A nanobody against very short patch repair endonuclease

The nanobody covered a loop and an adjoining helical stretch of bacterial very short patch repair endonuclease, a surface that mixes charged and hydrophobic side chains. All structures and binding outcomes described here were predicted from modeled complexes, and none was measured.

Target sequence: MTDVVSSEKRSQMMSGIRSKNTGPEMIVRRELHARGFRYRLHAKELPGKPDLVFPRYRCVVMVHGCFWHGHDCHLFKLPGTRVDFWLAKINRNRQRDIEVREALQAQSWRVLEVWECDLRASKKFGYIPLVDRIENWICAEGT

Starting nanobody sequence: QVQLQESGGGLVQAGGSLRLSCAASGNGAKSNFRGWYRQAPGKEREFVAAIMSDGDTYYADSVKGRFTISRDNAKNTVYLQMNSLKPEDTAVYYCASKVLRYWGQGTQVTVSS

This is the structural model for those sequences.
Amino acid sequence: MTDVVSSEKRSQMMSGIRSKNTGPEMIVRRELHARGFRYRLHAKELPGKPDLVFPRYRCVVMVHGCFWHGHDCHLFKLPGTRVDFWLAKINRNRQRDIEVREALQAQSWRVLEVWECDLRASKKFGYIPLVDRIENWICAEGT
Amino acid sequence: QVQLQESGGGLVQAGGSLRLSCAASGNGAKSNFRGWYRQAPGKEREFVAAIMSDGDTYYADSVKGRFTISRDNAKNTVYLQMNSLKPEDTAVYYCASKVLRYWGQGTQVTVSS
């Protein structure tokens, strides 16, 4: 059957996607802190209320749910009904993501997106590779 | 570099059939989501059909039972079989990948009465 998620559960899923100190996210943050990085969480004064803000490096990290932000990965599944409605909603979210990135960049912030599927893979295979990639990006090394 | 290329459009009589193809390369080929949209003159672009890499298919209500989407992963190609065509199906048909990030150039389908 097509859409088995109740209205109440769907609302909880959307709320959970928006607000988050997920287990994997917490582990990544703790490892970055242990490596000497200092960050603010969910800065309300910045476009898009970025999940992690690193003032010393003038950069932010956005954590995106793969469904809501239209990430073309194995976690992306269309609901069985109202597919046109959900695709339109996802497209609006992606347009907002572009606008937020541009607004942050106009204020000289660098923006990194970290996806739900990256976090889930790290839960399975260990977090060091993901944290290494984030650190390398923050420090602007490697080109 | 071309990522999505549609073909198979044309002029067809009402009640007829047409098969569209969308060949993918580069990032367009490695996509869980492949879909078709269409845009008639003076109208908004609208969803037609989608197929996921696991084989699940989805259709707009206006085309259910008449259109079939399929994919051939060996050829990196997605097809739209359009049967029982109506004049209201007249539009430019676009294929998409990466959840609407990449689009082809479009192929015209014209259904005459």

Residues are numbered sequentially along each chain, without an antibody numbering scheme. The covered loop ran from target Gly70 to Pro79, and the helical surface from Val83 to Arg94. The nanobody met them with its three binding loops, CDR1 to CDR3, and with framework Phe47. In each round a script swapped one or more nanobody residues in the baseline, the best design so far.

1. Met52→Leu, in CDR2, was predicted to weaken binding greatly. Methionine had rested against target Phe76 and Leu78, whereas the variant could not be placed reliably on the target. Both side chains are hydrophobic, but branched leucine may have fitted this particular arrangement less well than flexible methionine.

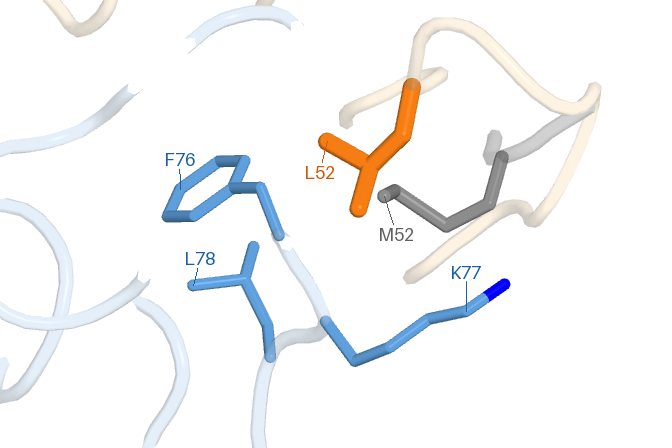
Met52→Leu near target Phe76, Lys77 and Leu78, with the old side chain gray, the new one orange and target residues blue. Throughout, dashed lines are the polar contacts of just the one model drawn; the text follows the consensus of the predictions, so the two can differ.

2. Ser31→Gly, Phe33→Met, Lys98→Arg and Leu100→Thr together scored far below the baseline. The original residues at 31, 33 and 98 had all contacted target Asp72, with Phe33 also touching target Leu78 and Leu87, and Leu100 meeting Asn91. No dependable complex emerged, and no single swap could be blamed.

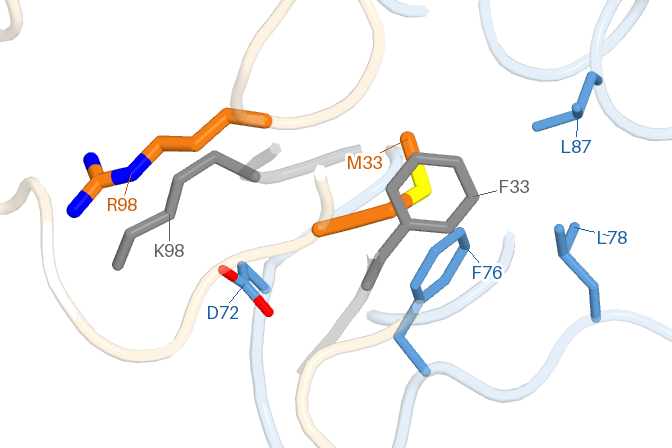
Phe33→Met and Lys98→Arg with target Asp72, Phe76, Leu78 and Leu87.

3. Arg34→Met made the nanobody more likely to bind, by the model, and entered the baseline. Neither residue at this CDR1 position held a lasting contact with the target, but nanobody Lys98 gained a salt bridge to target Asp72. The benefit was presumably indirect, perhaps because removing a positive charge let nearby side chains settle differently.

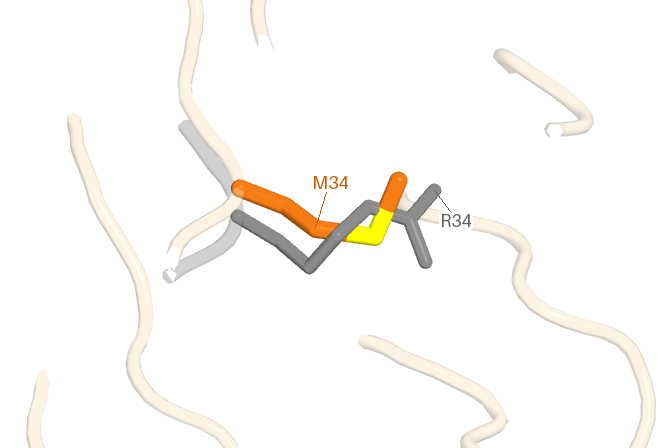
Arg34→Met, with no target residue near enough to be drawn.

4. The combination of Ser31→Lys, Asn32→Trp, Tyr58→Leu and Lys98→Arg was expected to hurt badly. Asn32 had hydrogen-bonded to the backbone of target Cys73 and Phe76, Ser31 and Lys98 had engaged Asp72, and Tyr58 had covered Leu78 and Val83. The variant had no credible placement, possibly because so much of its hold on the target loop changed at once.

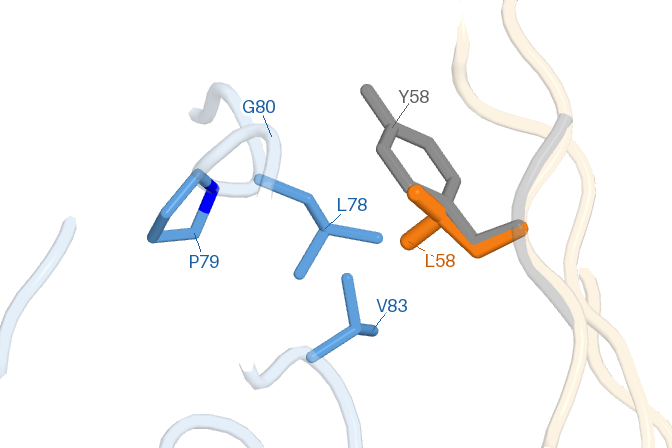
Tyr58→Leu, laid onto the earlier design's pose, with target Leu78, Pro79 and Val83.

5. With Phe33→Ser, Ala50→Tyr, Tyr58→Leu and Val99→Ile, the model found binding far less likely. The lost aromatic rings had lain against target Leu78, Val83 and Leu87, and Val99 against Gly70, Asp72 and Phe76. Tyrosine also added bulk where Ala50 had only grazed target Leu78. Lost hydrophobic cover or crowding could explain why no clear binding mode remained.

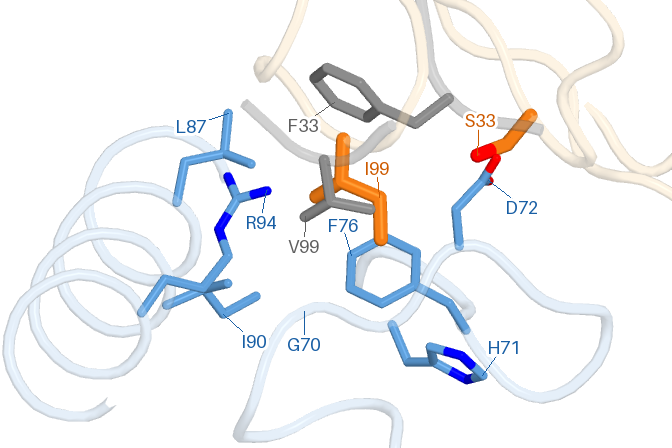
Val99→Ile and Phe33→Ser with target Gly70, Asp72, Phe76, Leu87 and Arg94.

6. Asp56→Thr, in CDR2, scored about level with the baseline and was not kept. Neither side chain engaged the target consistently, which may explain why the charge mattered little. Nanobody Met52 lost its contact with target Leu78 at no evident cost.

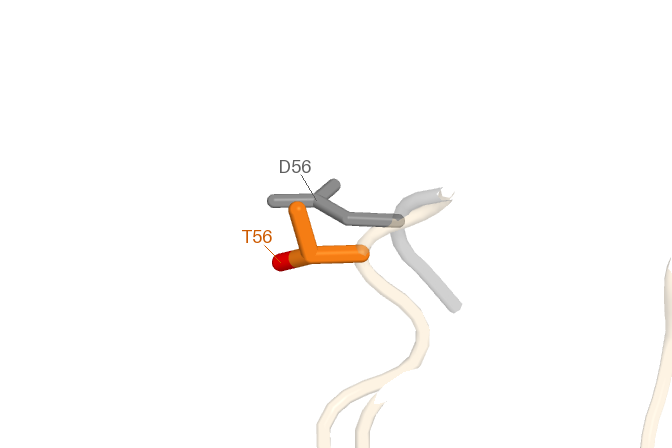
Asp56→Thr, with no target residue within drawing range.

7. A large drop in predicted binding followed Ser31→Tyr, Phe33→Leu, Lys98→Leu and Arg101→Gly. Leucine could not reproduce the salt bridge from Lys98 to target Asp72, and the serine that hydrogen-bonded to that aspartate was also gone. Phe33 had contacted target Leu78 and Leu87, while Arg101 had merely brushed Arg94. The complex became too uncertain for new contacts to be read.

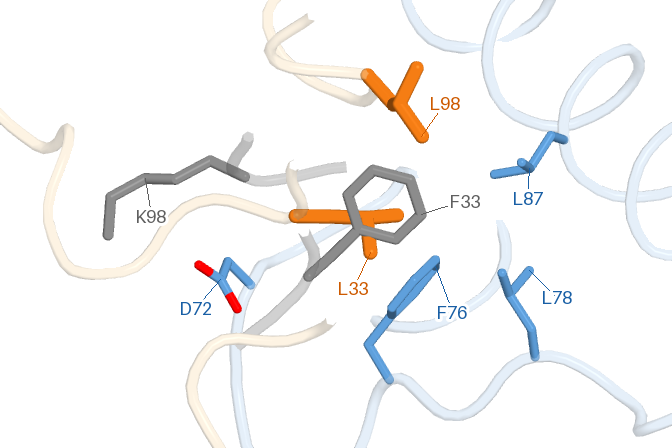
Phe33→Leu and Lys98→Leu with target Asp72, Phe76, Leu78 and Leu87.

8. Ser31→Leu, Ala50→Gln, Lys98→Ser and Val99→Leu left the nanobody much less likely to bind, by the model. The swaps removed the Ser31 hydrogen bond and the Lys98 salt bridge to target Asp72, and enlarged the side chains beside target Leu78 and Phe76. The variant found no convincing position, although the share of each swap remained unknown.

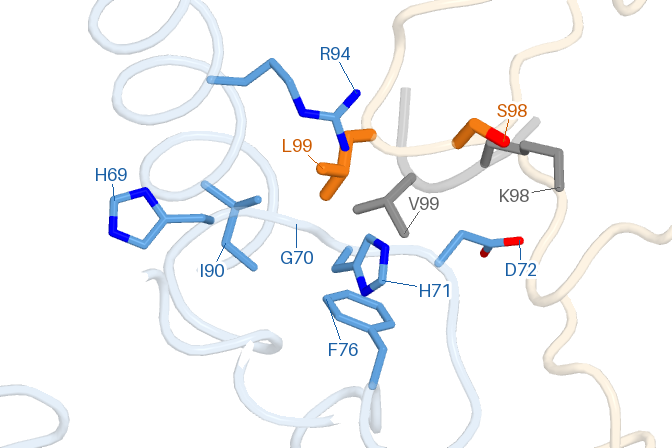
Val99→Leu and Lys98→Ser, laid onto the earlier design's pose, with target Gly70, Asp72, Phe76 and Arg94.

9. Tyr58→Pro alone was predicted to weaken binding sharply. Proline still touched target Leu78 but no longer reached Val83. Elsewhere, nanobody Asn32 lost its hydrogen bond to the backbone of target Phe76, and Phe33 lost contact with Leu87. A short, rigid residue here may have both uncovered hydrophobic surface and shifted the whole interface.

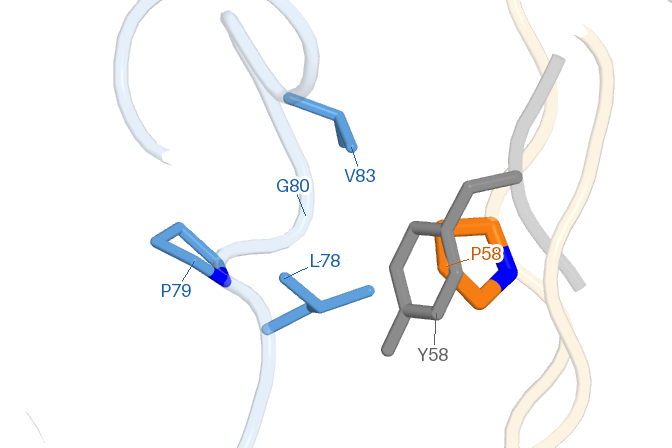
Tyr58→Pro with target Leu78, Pro79 and Val83.

10. Shortening a CDR3 side chain through Leu100→Val was expected to hurt. Valine kept the contact with target Asn91 and added one with Arg94, but the Asn32 bond to the target Phe76 backbone and the Lys98 salt bridge to Asp72 both disappeared. A closer approach to the helix may have come at the expense of the loop.

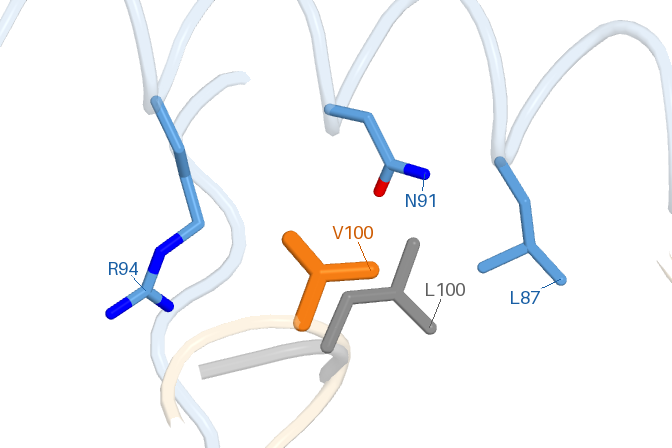
Leu100→Val with target Leu87, Asn91 and Arg94.

11. Asn32→Tyr, Met52→Leu, Ser53→Arg and Asp56→Thr jointly scored above the baseline and were all carried forward. Tyr32 kept the main-chain bond to target Asp72 and lay along Cys73 and His74, giving up asparagine's bonds to the target backbone. Leu52 met target Lys77 instead of Phe76 and Leu78, Thr56 skimmed Lys77, and Arg53 formed no persistent contact. Nanobody Phe33 shifted from target Leu78 to Phe76, while the Ser31 hydrogen bond and Lys98 salt bridge to Asp72 were lost. No one swap could be credited, but the leucine that had been so costly in round 1 was accommodated among these new neighbors.

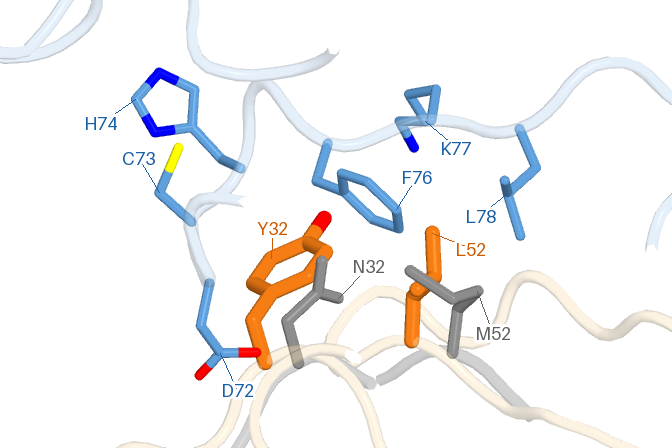
Asn32→Tyr and Met52→Leu with target Asp72, Cys73, His74, Phe76, Lys77 and Leu78.

12. The reversal Tyr32→Asn left predicted binding essentially unchanged, and tyrosine stayed. Asparagine regained its hydrogen bonds to the backbone of target Cys73 and Phe76, and the Lys98 salt bridge returned, while nanobody Phe33 lost contact with Phe76. Polar bonding and aromatic packing appeared to be comparable solutions, so Tyr32 alone was unlikely to explain the preceding gain.

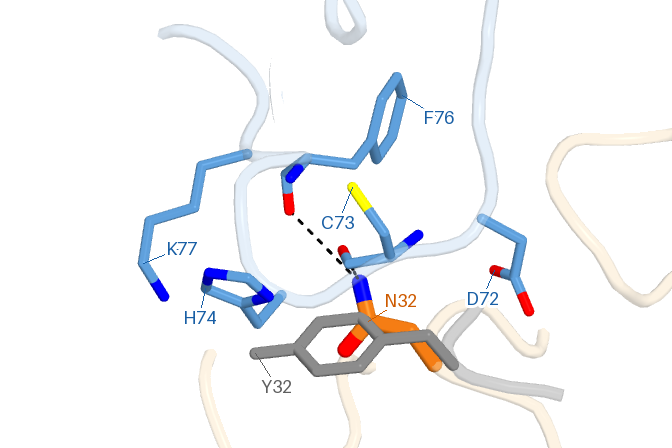
Tyr32→Asn with target Asp72, Cys73, His74 and Phe76.

13. The variant carrying Ser31→Asp, Tyr32→Arg, Val99→Ala and Arg101→Ser scored far below the baseline. It put a negative charge near target Asp72, removed the ring lying on Cys73 and His74, and trimmed the valine that met Gly70 and Phe76. Repulsion and lost packing were both plausible causes, but the model gave no trustworthy complex in which to separate them.

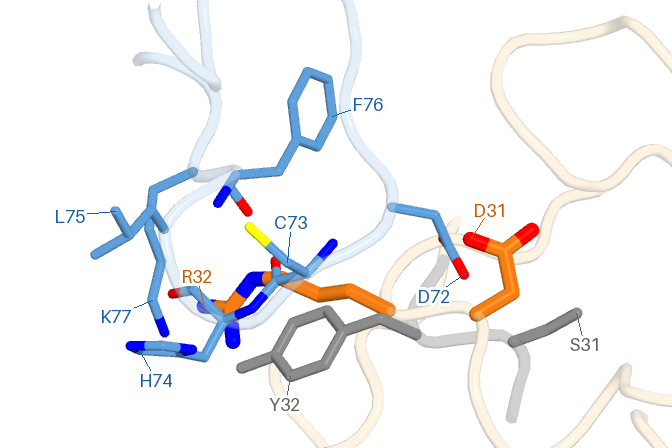
Tyr32→Arg and Ser31→Asp, laid onto the earlier design's pose, with target Asp72, Cys73, His74 and Phe76.

14. Tyr32→His, Tyr58→Phe, Lys98→Arg and Val99→Asn were together expected to hurt severely. In the baseline, Tyr58 hydrogen-bonded to the backbone of target Leu78, presumably through the hydroxyl that phenylalanine lacks. Asn99 brought a polar group to a site beside target Phe76, and the swaps at 32 and 98 altered neighbors of Asp72. The docking became unreliable, leaving the cause unresolved.

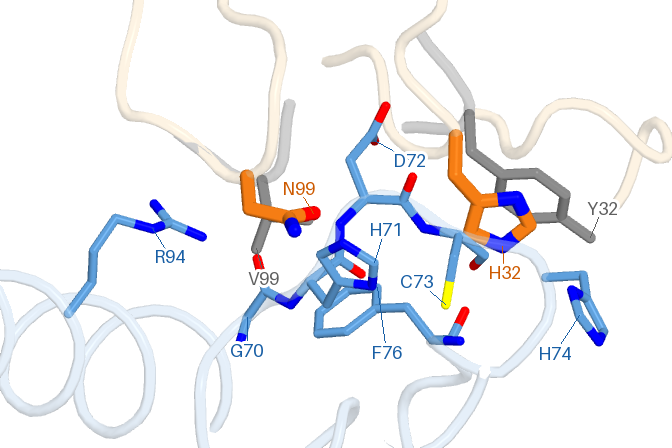
Val99→Asn and Tyr32→His, laid onto the earlier design's pose, with target Gly70, Asp72, His74 and Phe76.

15. By the model, Leu52→Val made binding less likely. Leucine had leaned on target Lys77, and valine was apparently too short to maintain any contact. Nanobody Ser31 gained a hydrogen bond to target Asp72, Leu100 a main-chain bond to Arg94, and Phe33 a contact with Leu78, yet these did not compensate.

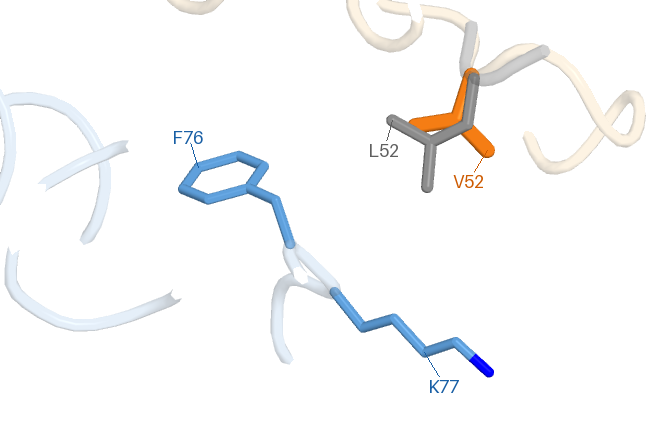
Leu52→Val with target Phe76 and Lys77.

16. Binding was predicted to weaken markedly with Phe33→Tyr, Leu52→Glu, Tyr58→Pro and Lys98→Val. The replaced residues had contacted target Asp72, Phe76, Lys77, Leu78, Val83 and Leu87. Glutamate might in principle have paired with Lys77, but no well-defined complex formed. Pro58, already damaging alone in round 9, was a likely contributor.

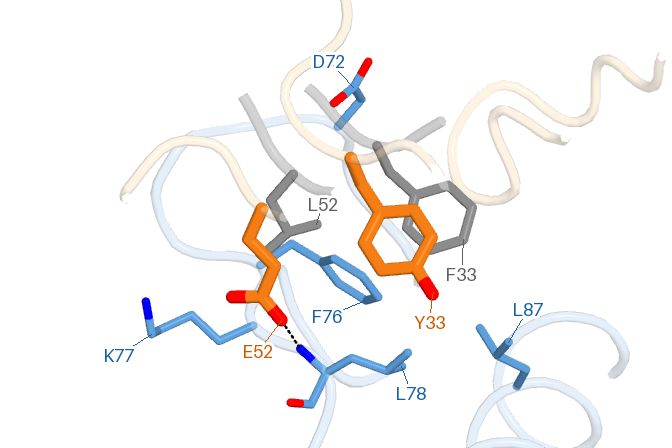
Phe33→Tyr and Leu52→Glu with target Asp72, Phe76, Lys77, Leu78 and Leu87.

17. Lys30→Ser, Tyr32→Asn, Thr56→Asp and Leu100→Gly scored below the baseline. Asp56 formed a salt bridge with target Lys77, and Lys98 regained its own with Asp72. However, glycine gave up leucine's packing against target Leu87 and Asn91, Ser30 lost a marginal contact with Asp72, and Phe33 left Phe76. Because earlier single swaps at 32 and 56 had been neutral and shortening residue 100 had hurt, glycine was the likeliest cause.

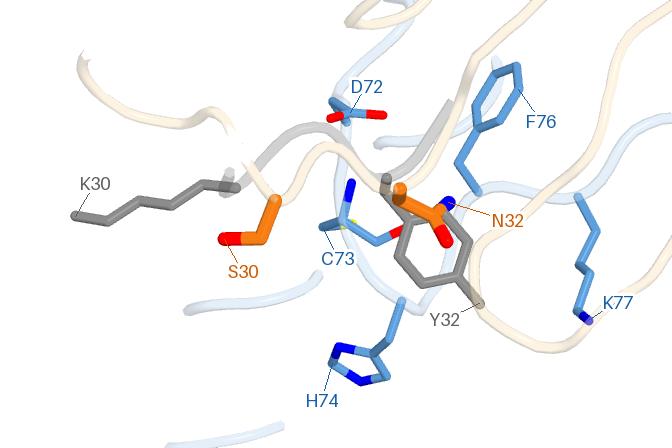
Tyr32→Asn and Lys30→Ser with target Asp72, Cys73, His74 and Phe76.

18. Tyr32→His, Phe33→Met, Val99→Ile and Leu100→Gln were expected neither to help nor to hurt, and the baseline stood. His32 hydrogen-bonded to the backbone of target Cys73 and Phe76, and Met33 touched Phe76 and Leu78. Ile99 retained valine's packing but not its main-chain bond to target Arg94, while Gln100 kept leucine's contacts and hydrogen-bonded to Asn91. Nanobody Ser31, Tyr37 and Phe47 gained contacts with target Asp72, Leu87 and Asp84, respectively. Side chains of broadly similar size seemed to preserve the fit.

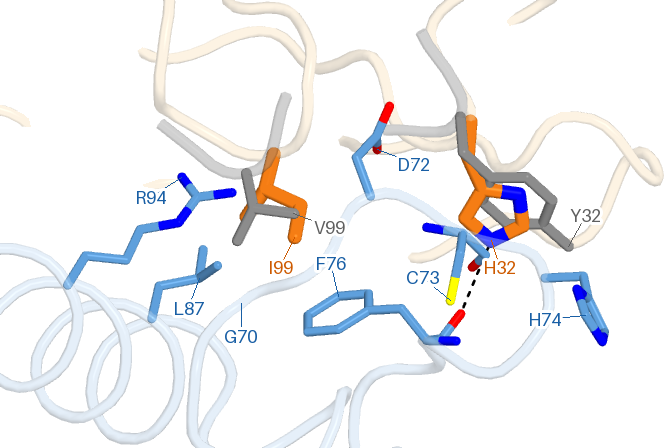
Val99→Ile and Tyr32→His with target Gly70, Asp72, Cys73, Phe76 and Arg94.

The best design was that of round 11, carrying Asn32→Tyr, Arg34→Met, Met52→Leu, Ser53→Arg and Asp56→Thr. It was far more likely to bind than the starting nanobody, by the model, although its predicted interface was only moderately certain.

Final nanobody sequence: QVQLQESGGGLVQAGGSLRLSCAASGNGAKSYFMGWYRQAPGKEREFVAAILRDGTTYYADSVKGRFTISRDNAKNTVYLQMNSLKPEDTAVYYCASKVLRYWGQGTQVTVSS

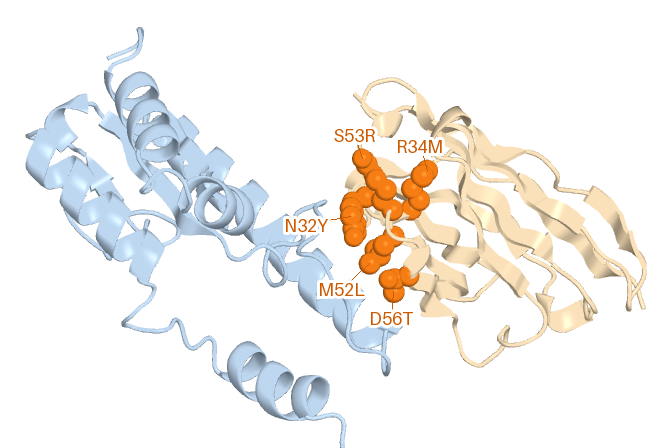
The whole final complex, with the target pale blue, the nanobody pale orange and side chains that differ from the start as orange spheres.

The predictions favored a binder that held the target loop and helix together. At the loop, the main chain of nanobody residues 32 and 33 bonded to target Asp72, with Lys98 alongside. Position 32 accepted tyrosine or asparagine, and histidine in one combination. Hydrophobic residues at 33 and 99 covered target Phe76, while Leu52 and the negatively charged Asp54 met Lys77. Tyr58 spanned target Leu78 and Val83. On the helix, framework Phe47 covered target Val83, Asp84 and Leu87, and position 100 suited a side chain long enough to reach Leu87 and Asn91, such as leucine or glutamine. Away from the contacts, methionine was preferred to arginine at 34.

The predictions argued against proline at 58 and shorter side chains at 52 or 100, and added salt bridges did not guarantee a gain. Every variant that replaced Ser31 or Lys98 fared much worse, though always alongside other swaps, so keeping both is a precaution rather than a demonstrated requirement.